# Shaping a minibinder for a CipC-like protein from Puccinia

The target is the CipC-like antibiotic response protein from Puccinia.

Target sequence: MGFFDHESEERKQYEDFNDFAPIREHKSKISHELISGAAAYEAAKSWEDHKKRNGEPEDHAKAKEIAAGIAGAFVDRMVETHGLDYIDREKAKREARERVESAIDSNGY

Starting binder sequence: SSSEKERKALKAMIKLLESVIRHLEEIIKEKEENGDDPFIVAILKQFLKDTKESLKETKEELAAA

Modelled complex:
């Protein structure tokens, strides 16, 4: 079960947070952090599946390209599925990509 | 009032952050017990660290509100 899936506890609490967060800057910071983190986690799972189907990439640069693409797609899906129009989508995508790329750098390839 | 709305928003943020932390800790525990995927665990641990920092900041803001 992923974060923010329909009927998840996190989804319900995020909806409550959205309704009660009049402080635009703090709401935005928390929202970007959680969206980028959740997207990076989903991308990491999808990346492992991609490797099982397609084999290991040739090098770190290719690995980062593929994993970052997956992270961006998950951010788009989360924004579109959950109606998060107020989110700076490009910032959330950049942050999700950075999380995945950093993990590839830190944990080797 | 404005202050009341701010406190309600901060309390809602705290509930959300605490739920995310619990979920992350559960996933990390399961993966470490199974010896699964250090790549995924690394992402989850950084996410957990960032989320704990945000929880601390949000609690401090509530105390000051």
């Amino acid at each position: 079960m992923g974060f923010f899936d329909h009927e998840s506890e996190e989804r319900k609490q995020y909806e409550d947070f959205n309704d009660f967060a009049p402080i635009r800057e703090h709401k935005s910071k928390i929202s970007h952090e959680l969206i980028s983190g959740a997207a990076a986690y989903e991308a990491a799972k999808s990346w492992e599946d991609h490797k099982k189907r397609n084999g290991e990439p040739e090098d770190h640069a290719k690995a980062k390209e593929i994993a970052a693409g997956i992270a961006g797609a998950f951010v788009d899906r989360m924004v579109e599925t959950h109606g998060l129009d107020y989110i700076d989508r490009e910032k959330a995508k950049r942050e999700a990509r950075e999380r995945v790329e950093s993990a590839i750098d830190s944990n080797g390839y | 009032s404005s202050s009341e709305k701010e406190r309600k928003a901060l309390k809602a943020m705290i509930k959300l952050l605490e739920s995310v932390i619990r979920h992350l800790e559960e996933i990390i525990k399961e993966k470490e017990e199974n010896g699964d995927d250090p790549f995924i665990v690394a992402i989850l641990k950084q996410f957990l660290k960032d989320t704990k920092e945000s929880l601390k900041e949000t609690k401090e803001e509530l105390a000051a509100a």

Every structure and binding outcome here is a computed prediction, and none has been measured in the laboratory.

## Hydrophobic contacts on the two helices

Problem. L16, in the binder's first helix, lies against target Q13, Y14, F17 and L34. Would L16->S help or hurt the predicted interaction?

Solution. It hurts badly, and the design has no reliable placement on the target. Small, polar serine probably cannot cover the surface that leucine buries. The starting sequence remains the parent, the best design so far.

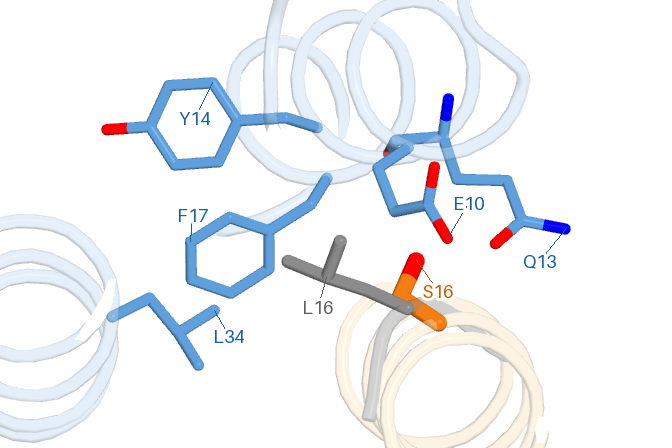
L16->S near target Y14, F17 and L34, with the variant overlaid on the parent's pose; the old side chain is gray, the new one orange and the target's residues blue. Only one of the repeated predictions is pictured each time, with dashes for its possible hydrogen bonds; a bond that most other predictions lack is treated as absent in the text.

Problem. A42, in the binder's second helix, only grazes target N107. Should A42->F be expected to bind worse than the parent?

Solution. No, it is predicted to bind better. The ring reaches target A103 and S106, likely covering surface that alanine leaves exposed. This design becomes the parent.

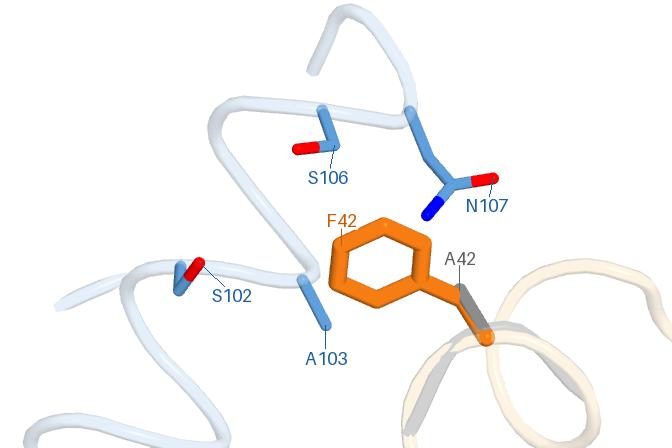
A42->F beside target S102, A103, S106 and N107.

Problem. Binder F39, early in the second helix, touches target A44, W47, E48, A103 and I104. What would you expect from F39->I?

Solution. Expect weaker binding. Isoleucine keeps I104 and picks up N107 but loses the rest. It seems too short to span this site as the ring does, and the parent keeps F39.

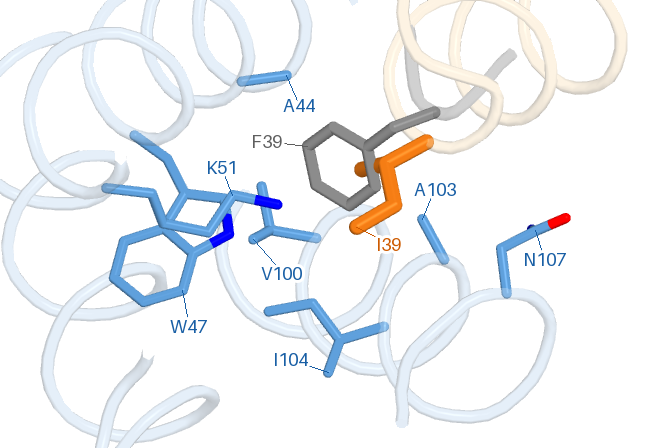
F39->I among target A44, W47, I104 and N107.

## Along the first helix

Problem. Binder K31 and N34, late in the first helix, have no lasting contact with the target. In which direction does predicted binding move with K31->E and N34->R together?

Solution. Downward, so the pair is dropped. Neither new side chain settles against the target, and the contacts do not explain the loss.

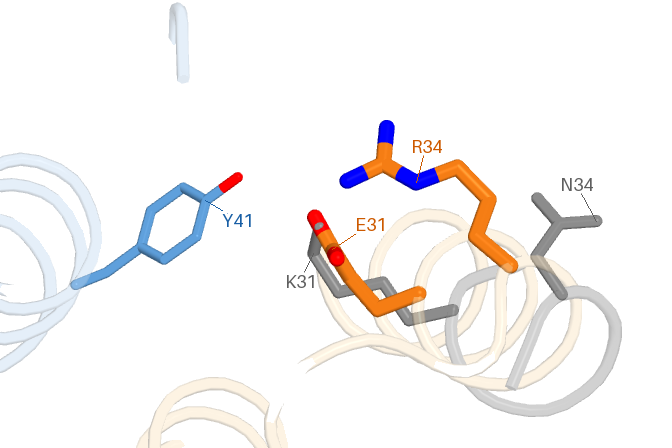
K31->E and N34->R, with target Y41.

Problem. Now take N34->R alone, at that same position clear of the target. Is predicted binding up, down or flat?

Solution. Flat, and the parent stays. The arginine again finds no partner. This points to K31->E, alone or in combination, as the source of the previous loss, perhaps through altered charge on the helix.

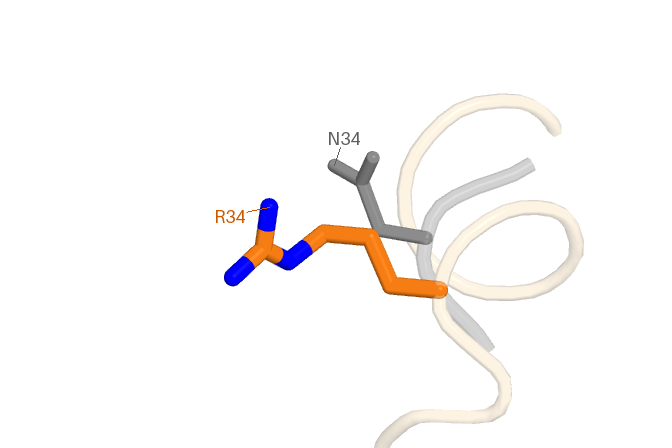
N34->R, with no target residue near enough to draw.

Problem. Binder A12 just brushes target F17. Is A12->L predicted to be a stronger or weaker binder than the parent?

Solution. Weaker. Leucine meets target F17 and F20, and binder F47 gains target F3, but binder M13 leaves target K27 and binder D50 leaves target E33. The added bulk may shift how the binder sits, so A12 stays.

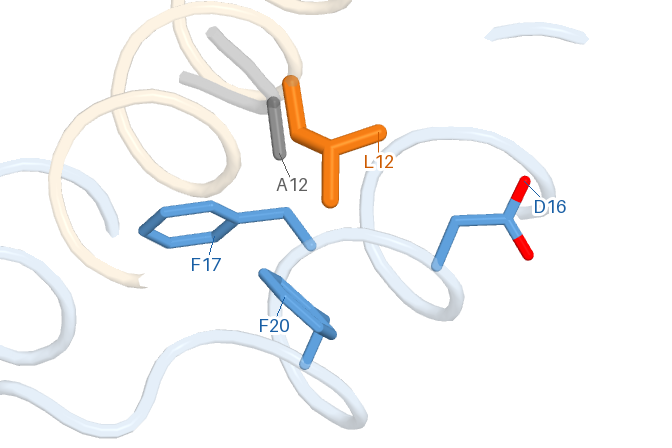
A12->L beside target D16, F17 and F20.

Problem. In the parent, binder E6 forms a salt bridge with target R24, and binder I27 rests on target F3 and Y41. Would E6->I with I27->Y help or hurt?

Solution. The prediction is that they hurt. I6 trades the salt bridge for target F20, P22 and I23, while Y27 keeps the same partners. The lost charge pair or the larger ring could be responsible, and neither swap is kept.

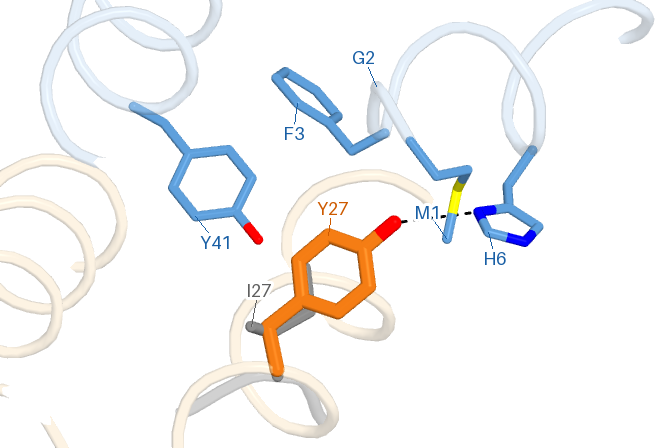
I27->Y near target F3, H6 and Y41.

## The middle of the interface and its edges

Problem. Binder L44, in the second helix, sits against target Y41. Should L44->W be expected to bind worse than the parent?

Solution. Yes, far worse, and no convincing complex emerges. Tryptophan is hydrophobic too, but it is probably too large for the space beside Y41. The parent keeps leucine.

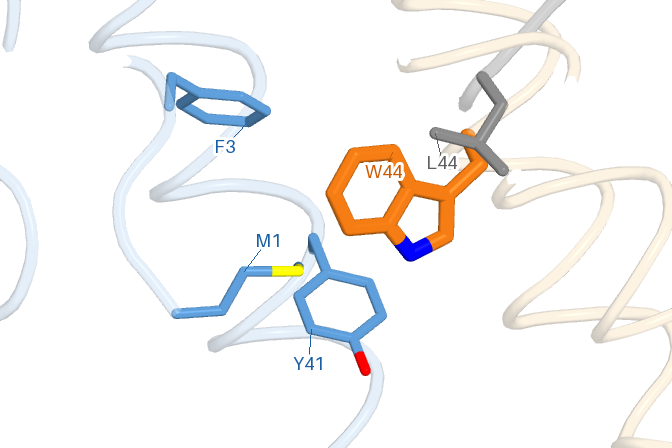
L44->W near target M1, F3 and Y41.

Problem. Binder L17, in the first helix, touches target I30 and L34. Binder E57, in the second, forms a salt bridge with target K29. What would you expect from L17->V with E57->R?

Solution. Expect much weaker binding. Valine hardly reaches I30 and loses L34. Arginine pairs with target E33 but puts a positive charge beside K29, and binder I27 loses target Y41. Both poorer packing and repulsion are plausible causes, and both swaps are dropped.

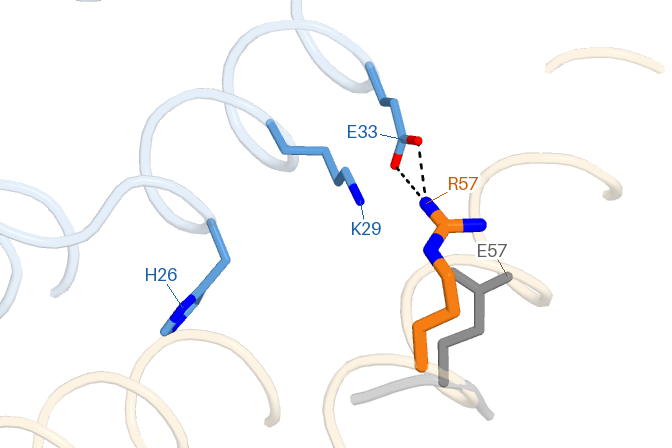
E57->R among target H26, K29 and E33.

Problem. Binder E61, near the end of the second helix, pairs with target R24 and leans on target H26, while binder A12 skims target F17. Which way does predicted binding go with A12->Q and E61->D?

Solution. Downward, and the parent is unchanged. Q12 reaches target F20, but the shorter D61 loses the salt bridge and nearly loses H26. Binder T58 also loses its hydrogen bond to H26. As with A12->L, binder M13 leaves target K27, which hints that bulk at position 12 contributes.

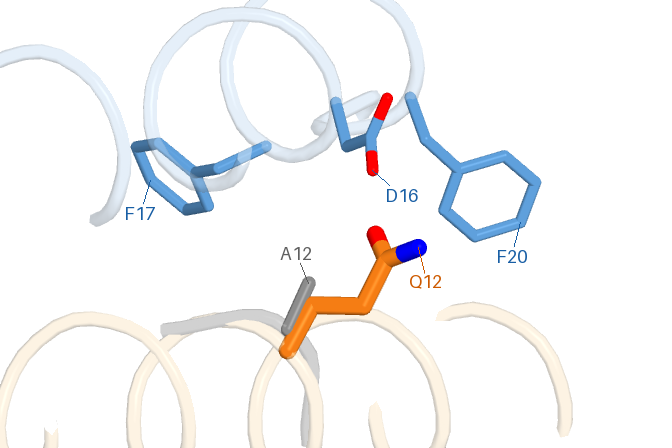
A12->Q beside target D16, F17 and F20.

## Around the aromatic side chains

Problem. In the binder's second helix, F42 covers target A103 and S106, and F47 lies over target L34 and G37. With F42->W and F47->A, is predicted binding up, down or flat?

Solution. Sharply down, with no trustworthy bound arrangement. Glycine has no side chain, so G37 likely leaves a hollow that a ring fills and alanine cannot. Tryptophan may also crowd position 42, and this design cannot separate the two effects. Both phenylalanines stay.

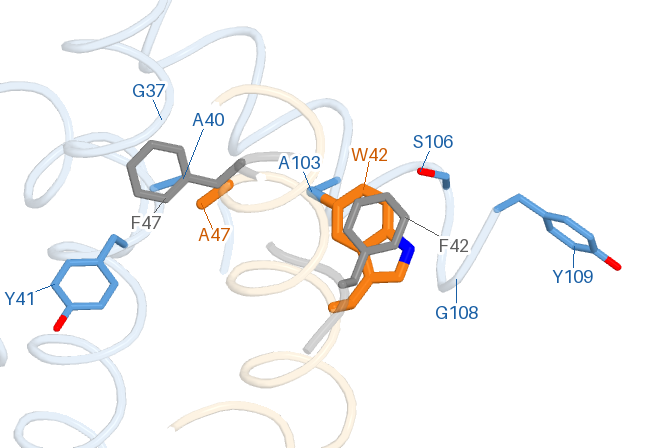
F42->W and F47->A near target G37, A103 and S106.

Problem. Return to binder F39, which spans from target A44, W47 and E48 to A103 and I104. Is F39->V predicted to be stronger or weaker than the parent?

Solution. Weaker, so it is set aside. Valine touches target A103, I104 and N107, and binder P38 also meets N107, but the W47 side is abandoned. As with isoleucine, hydrophobicity without reach appears insufficient.

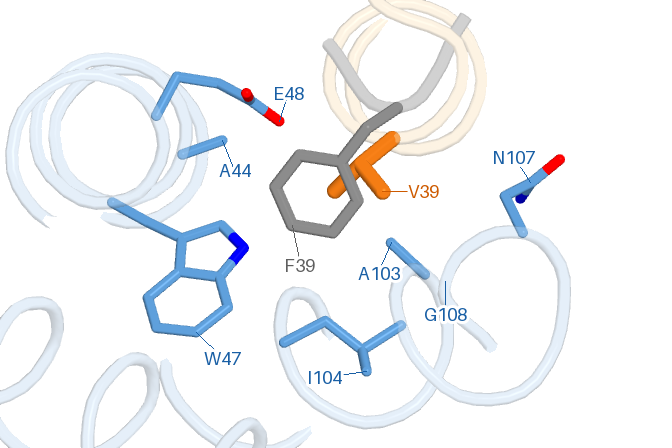
F39->V among target W47, A103, I104 and N107.

Problem. Take F39 again, in its site by target W47 and I104, along with binder E61, the partner of target R24 and H26. Would F39->N with E61->H help or hurt?

Solution. They hurt greatly in the prediction, which gives no dependable pose. Asparagine is both small and polar, so a loss fits the other swaps at 39, although histidine may share the blame. Neither is kept.

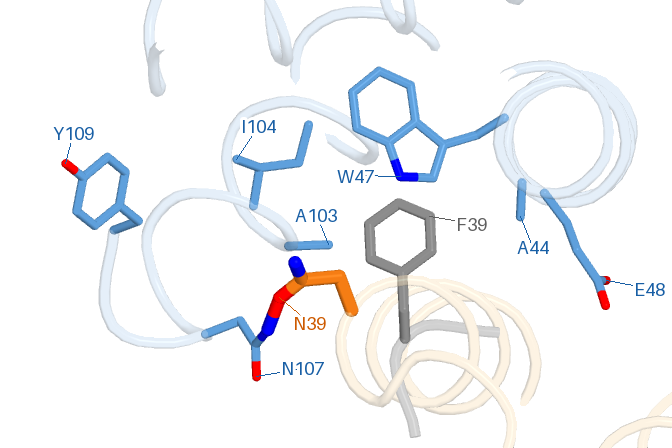
F39->N near target A44, W47, A103 and I104.

Problem. Binder I27 contacts the rings of target F3 and Y41 from the first helix. Should I27->N be expected to bind worse than the parent?

Solution. Yes, by a wide margin. Asparagine loses F3 and only skims Y41, and a new contact between binder S19 and target E10 does not compensate. A polar amide probably suits this aromatic patch poorly, so I27 stays.

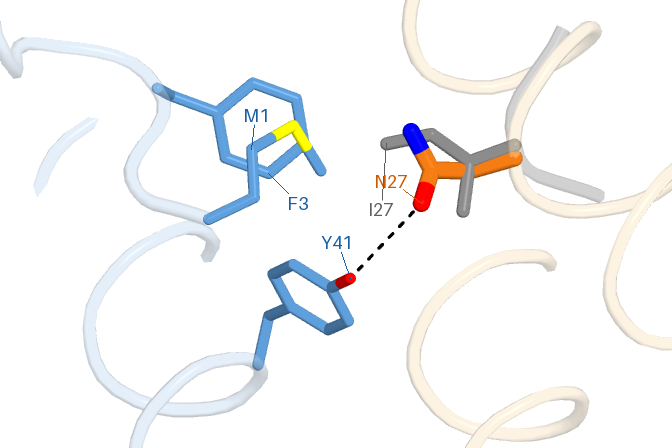
I27->N beside target M1, F3 and Y41.

Problem. Binder K5, near the start of the first helix, lightly touches target F20, and binder F47 covers target L34 and G37. What would you expect from K5->H with F47->Q?

Solution. Expect far weaker binding, with the binder's position left uncertain. Putting polar glutamine over a nonpolar patch is the likelier cause. Still, F47 is never swapped alone, so that remains an inference. The parent stands.

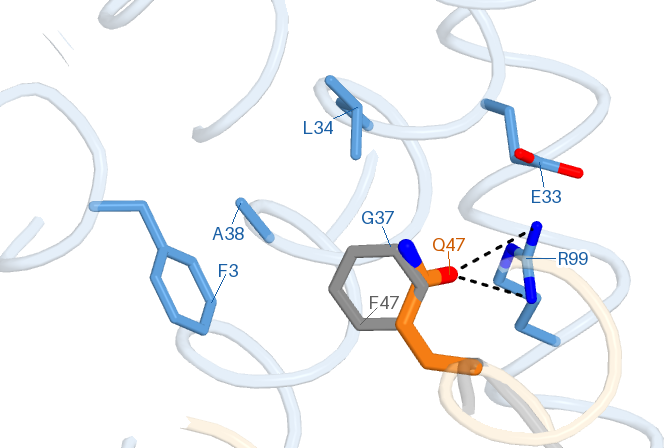
F47->Q near target E33, L34, G37 and A38.

## Near target H26, I30 and Y41

Problem. Binder L17 nestles against target I30 and L34. In which direction does L17->M move predicted binding?

Solution. Downward. Methionine holds I30 but not L34. Binder F47 gains target F3, while binder T58 loses its hydrogen bond to target H26. Valine also misses L34, suggesting that leucine's length and branching together suit this spot. L17 stays.

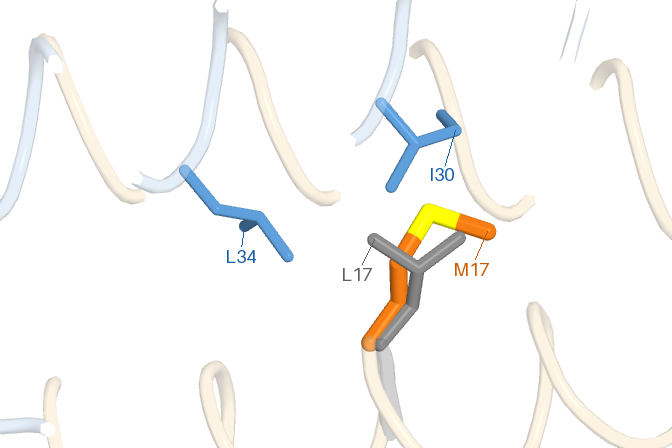
L17->M beside target I30 and L34.

Problem. Binder H23, in the first helix, touches target F3 and hydrogen-bonds to target E10. Binder E61 pairs with target R24 and contacts H26. With H23->K and E61->M, is predicted binding up, down or flat?

Solution. Up, and this design becomes the parent. K23 makes no persistent target contact, and M61 gives up the salt bridge while staying against H26. Methionine may suit the histidine ring, or lysine may favor the binder's helix. The contacts alone do not explain the gain, and neither swap can claim it separately.

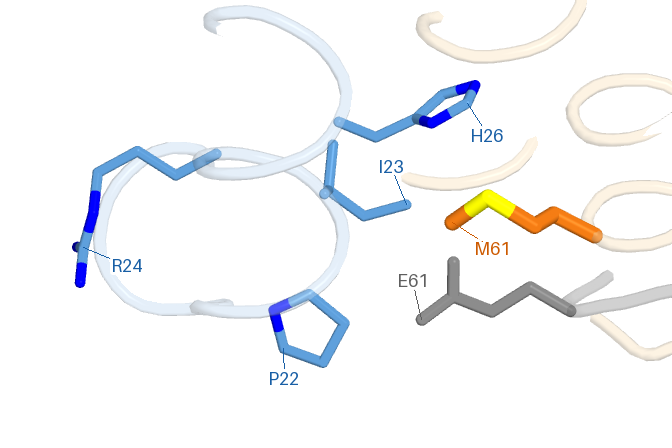
E61->M near target P22, I23, R24 and H26.

Problem. In this parent's first helix, A9 touches target F17 and K15 stays clear of the target. Is A9->E with K15->R predicted to be stronger or weaker?

Solution. Neither: it is about on par, and the parent stays. E9 loses F17 and grazes target I23, while R15 remains free. These positions seem peripheral enough to tolerate the pair.

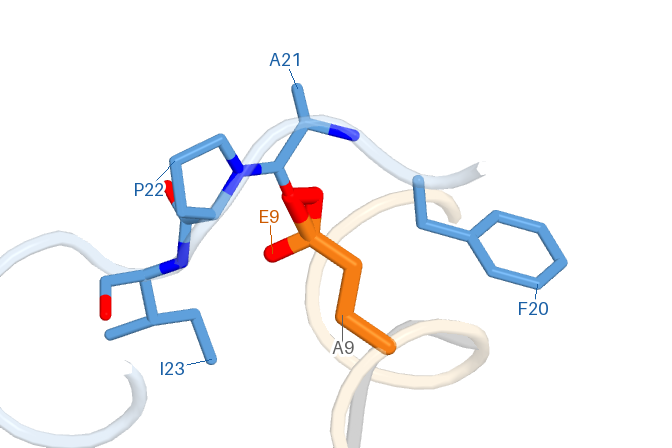
A9->E near target F20, P22 and I23, with the parent binder overlaid on the new pose.

Problem. Binder L44 still rests on target Y41. Would L44->E help or hurt the predicted interaction?

Solution. It hurts severely and is dropped. Glutamate still touches Y41, but binder M13 shifts from target I30 to H26. Burying a charge is probably costly here. Together with the tryptophan result, this suggests a site that needs both moderate size and nonpolar character.

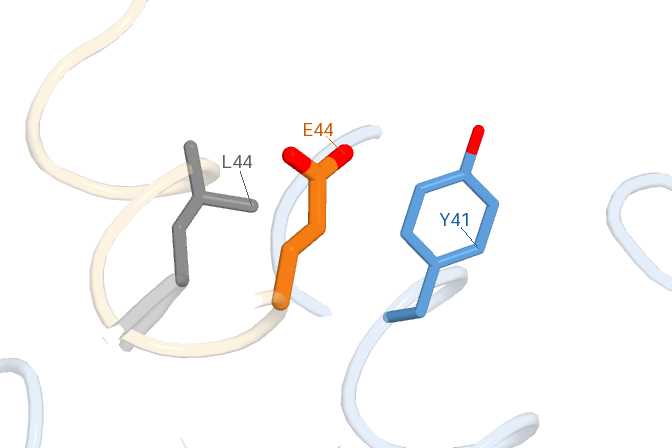
L44->E beside target Y41.

## The whole interface

The best design overall carries A42->F, H23->K and E61->M. It is predicted to bind far better than the starting sequence, and its modelled interface is confident.

Final binder sequence: SSSEKERKALKAMIKLLESVIRKLEEIIKEKEENGDDPFIVFILKQFLKDTKESLKETKEMLAAA

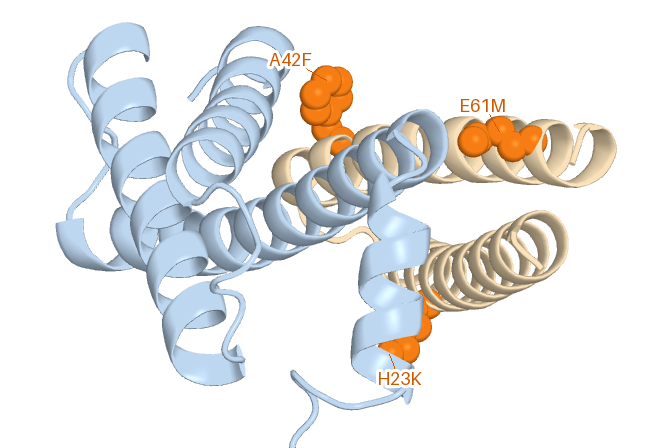
The final complex, with the target pale blue, the binder pale orange and the side chains that differ from the start as orange spheres.

The predictions favor a closely fitted hydrophobic face on both binder helices. On the first, L16, L17 and I27 cover target L34, I30 and Y41, and medium-sized aliphatic side chains fare best among those tried. On the second, L44 needs the same character against target Y41. Phenylalanine is favored at 39, where it spans target W47 and I104, and at 42, over target A103 and S106. It probably matters at 47 too, over target L34 and G37. Binder I40 and I43 complete this face, though neither is tested.

Beside that face, the modelled complex pairs binder D50 with target R99 and binder E57 with target K29. Binder S54 and T58 hydrogen-bond to target E33 and H26. These contacts are not tested singly, and methionine at 61 is favored only in company with lysine at 23.

The predictions argue against polar or charged residues in the hydrophobic face, smaller side chains at 39, tryptophan at 44 and added bulk at 12. They also urge caution with charge reversals at 31 and 57. A design that gains contacts can still be predicted to bind worse, so judge each swap by how the whole binder sits on the target.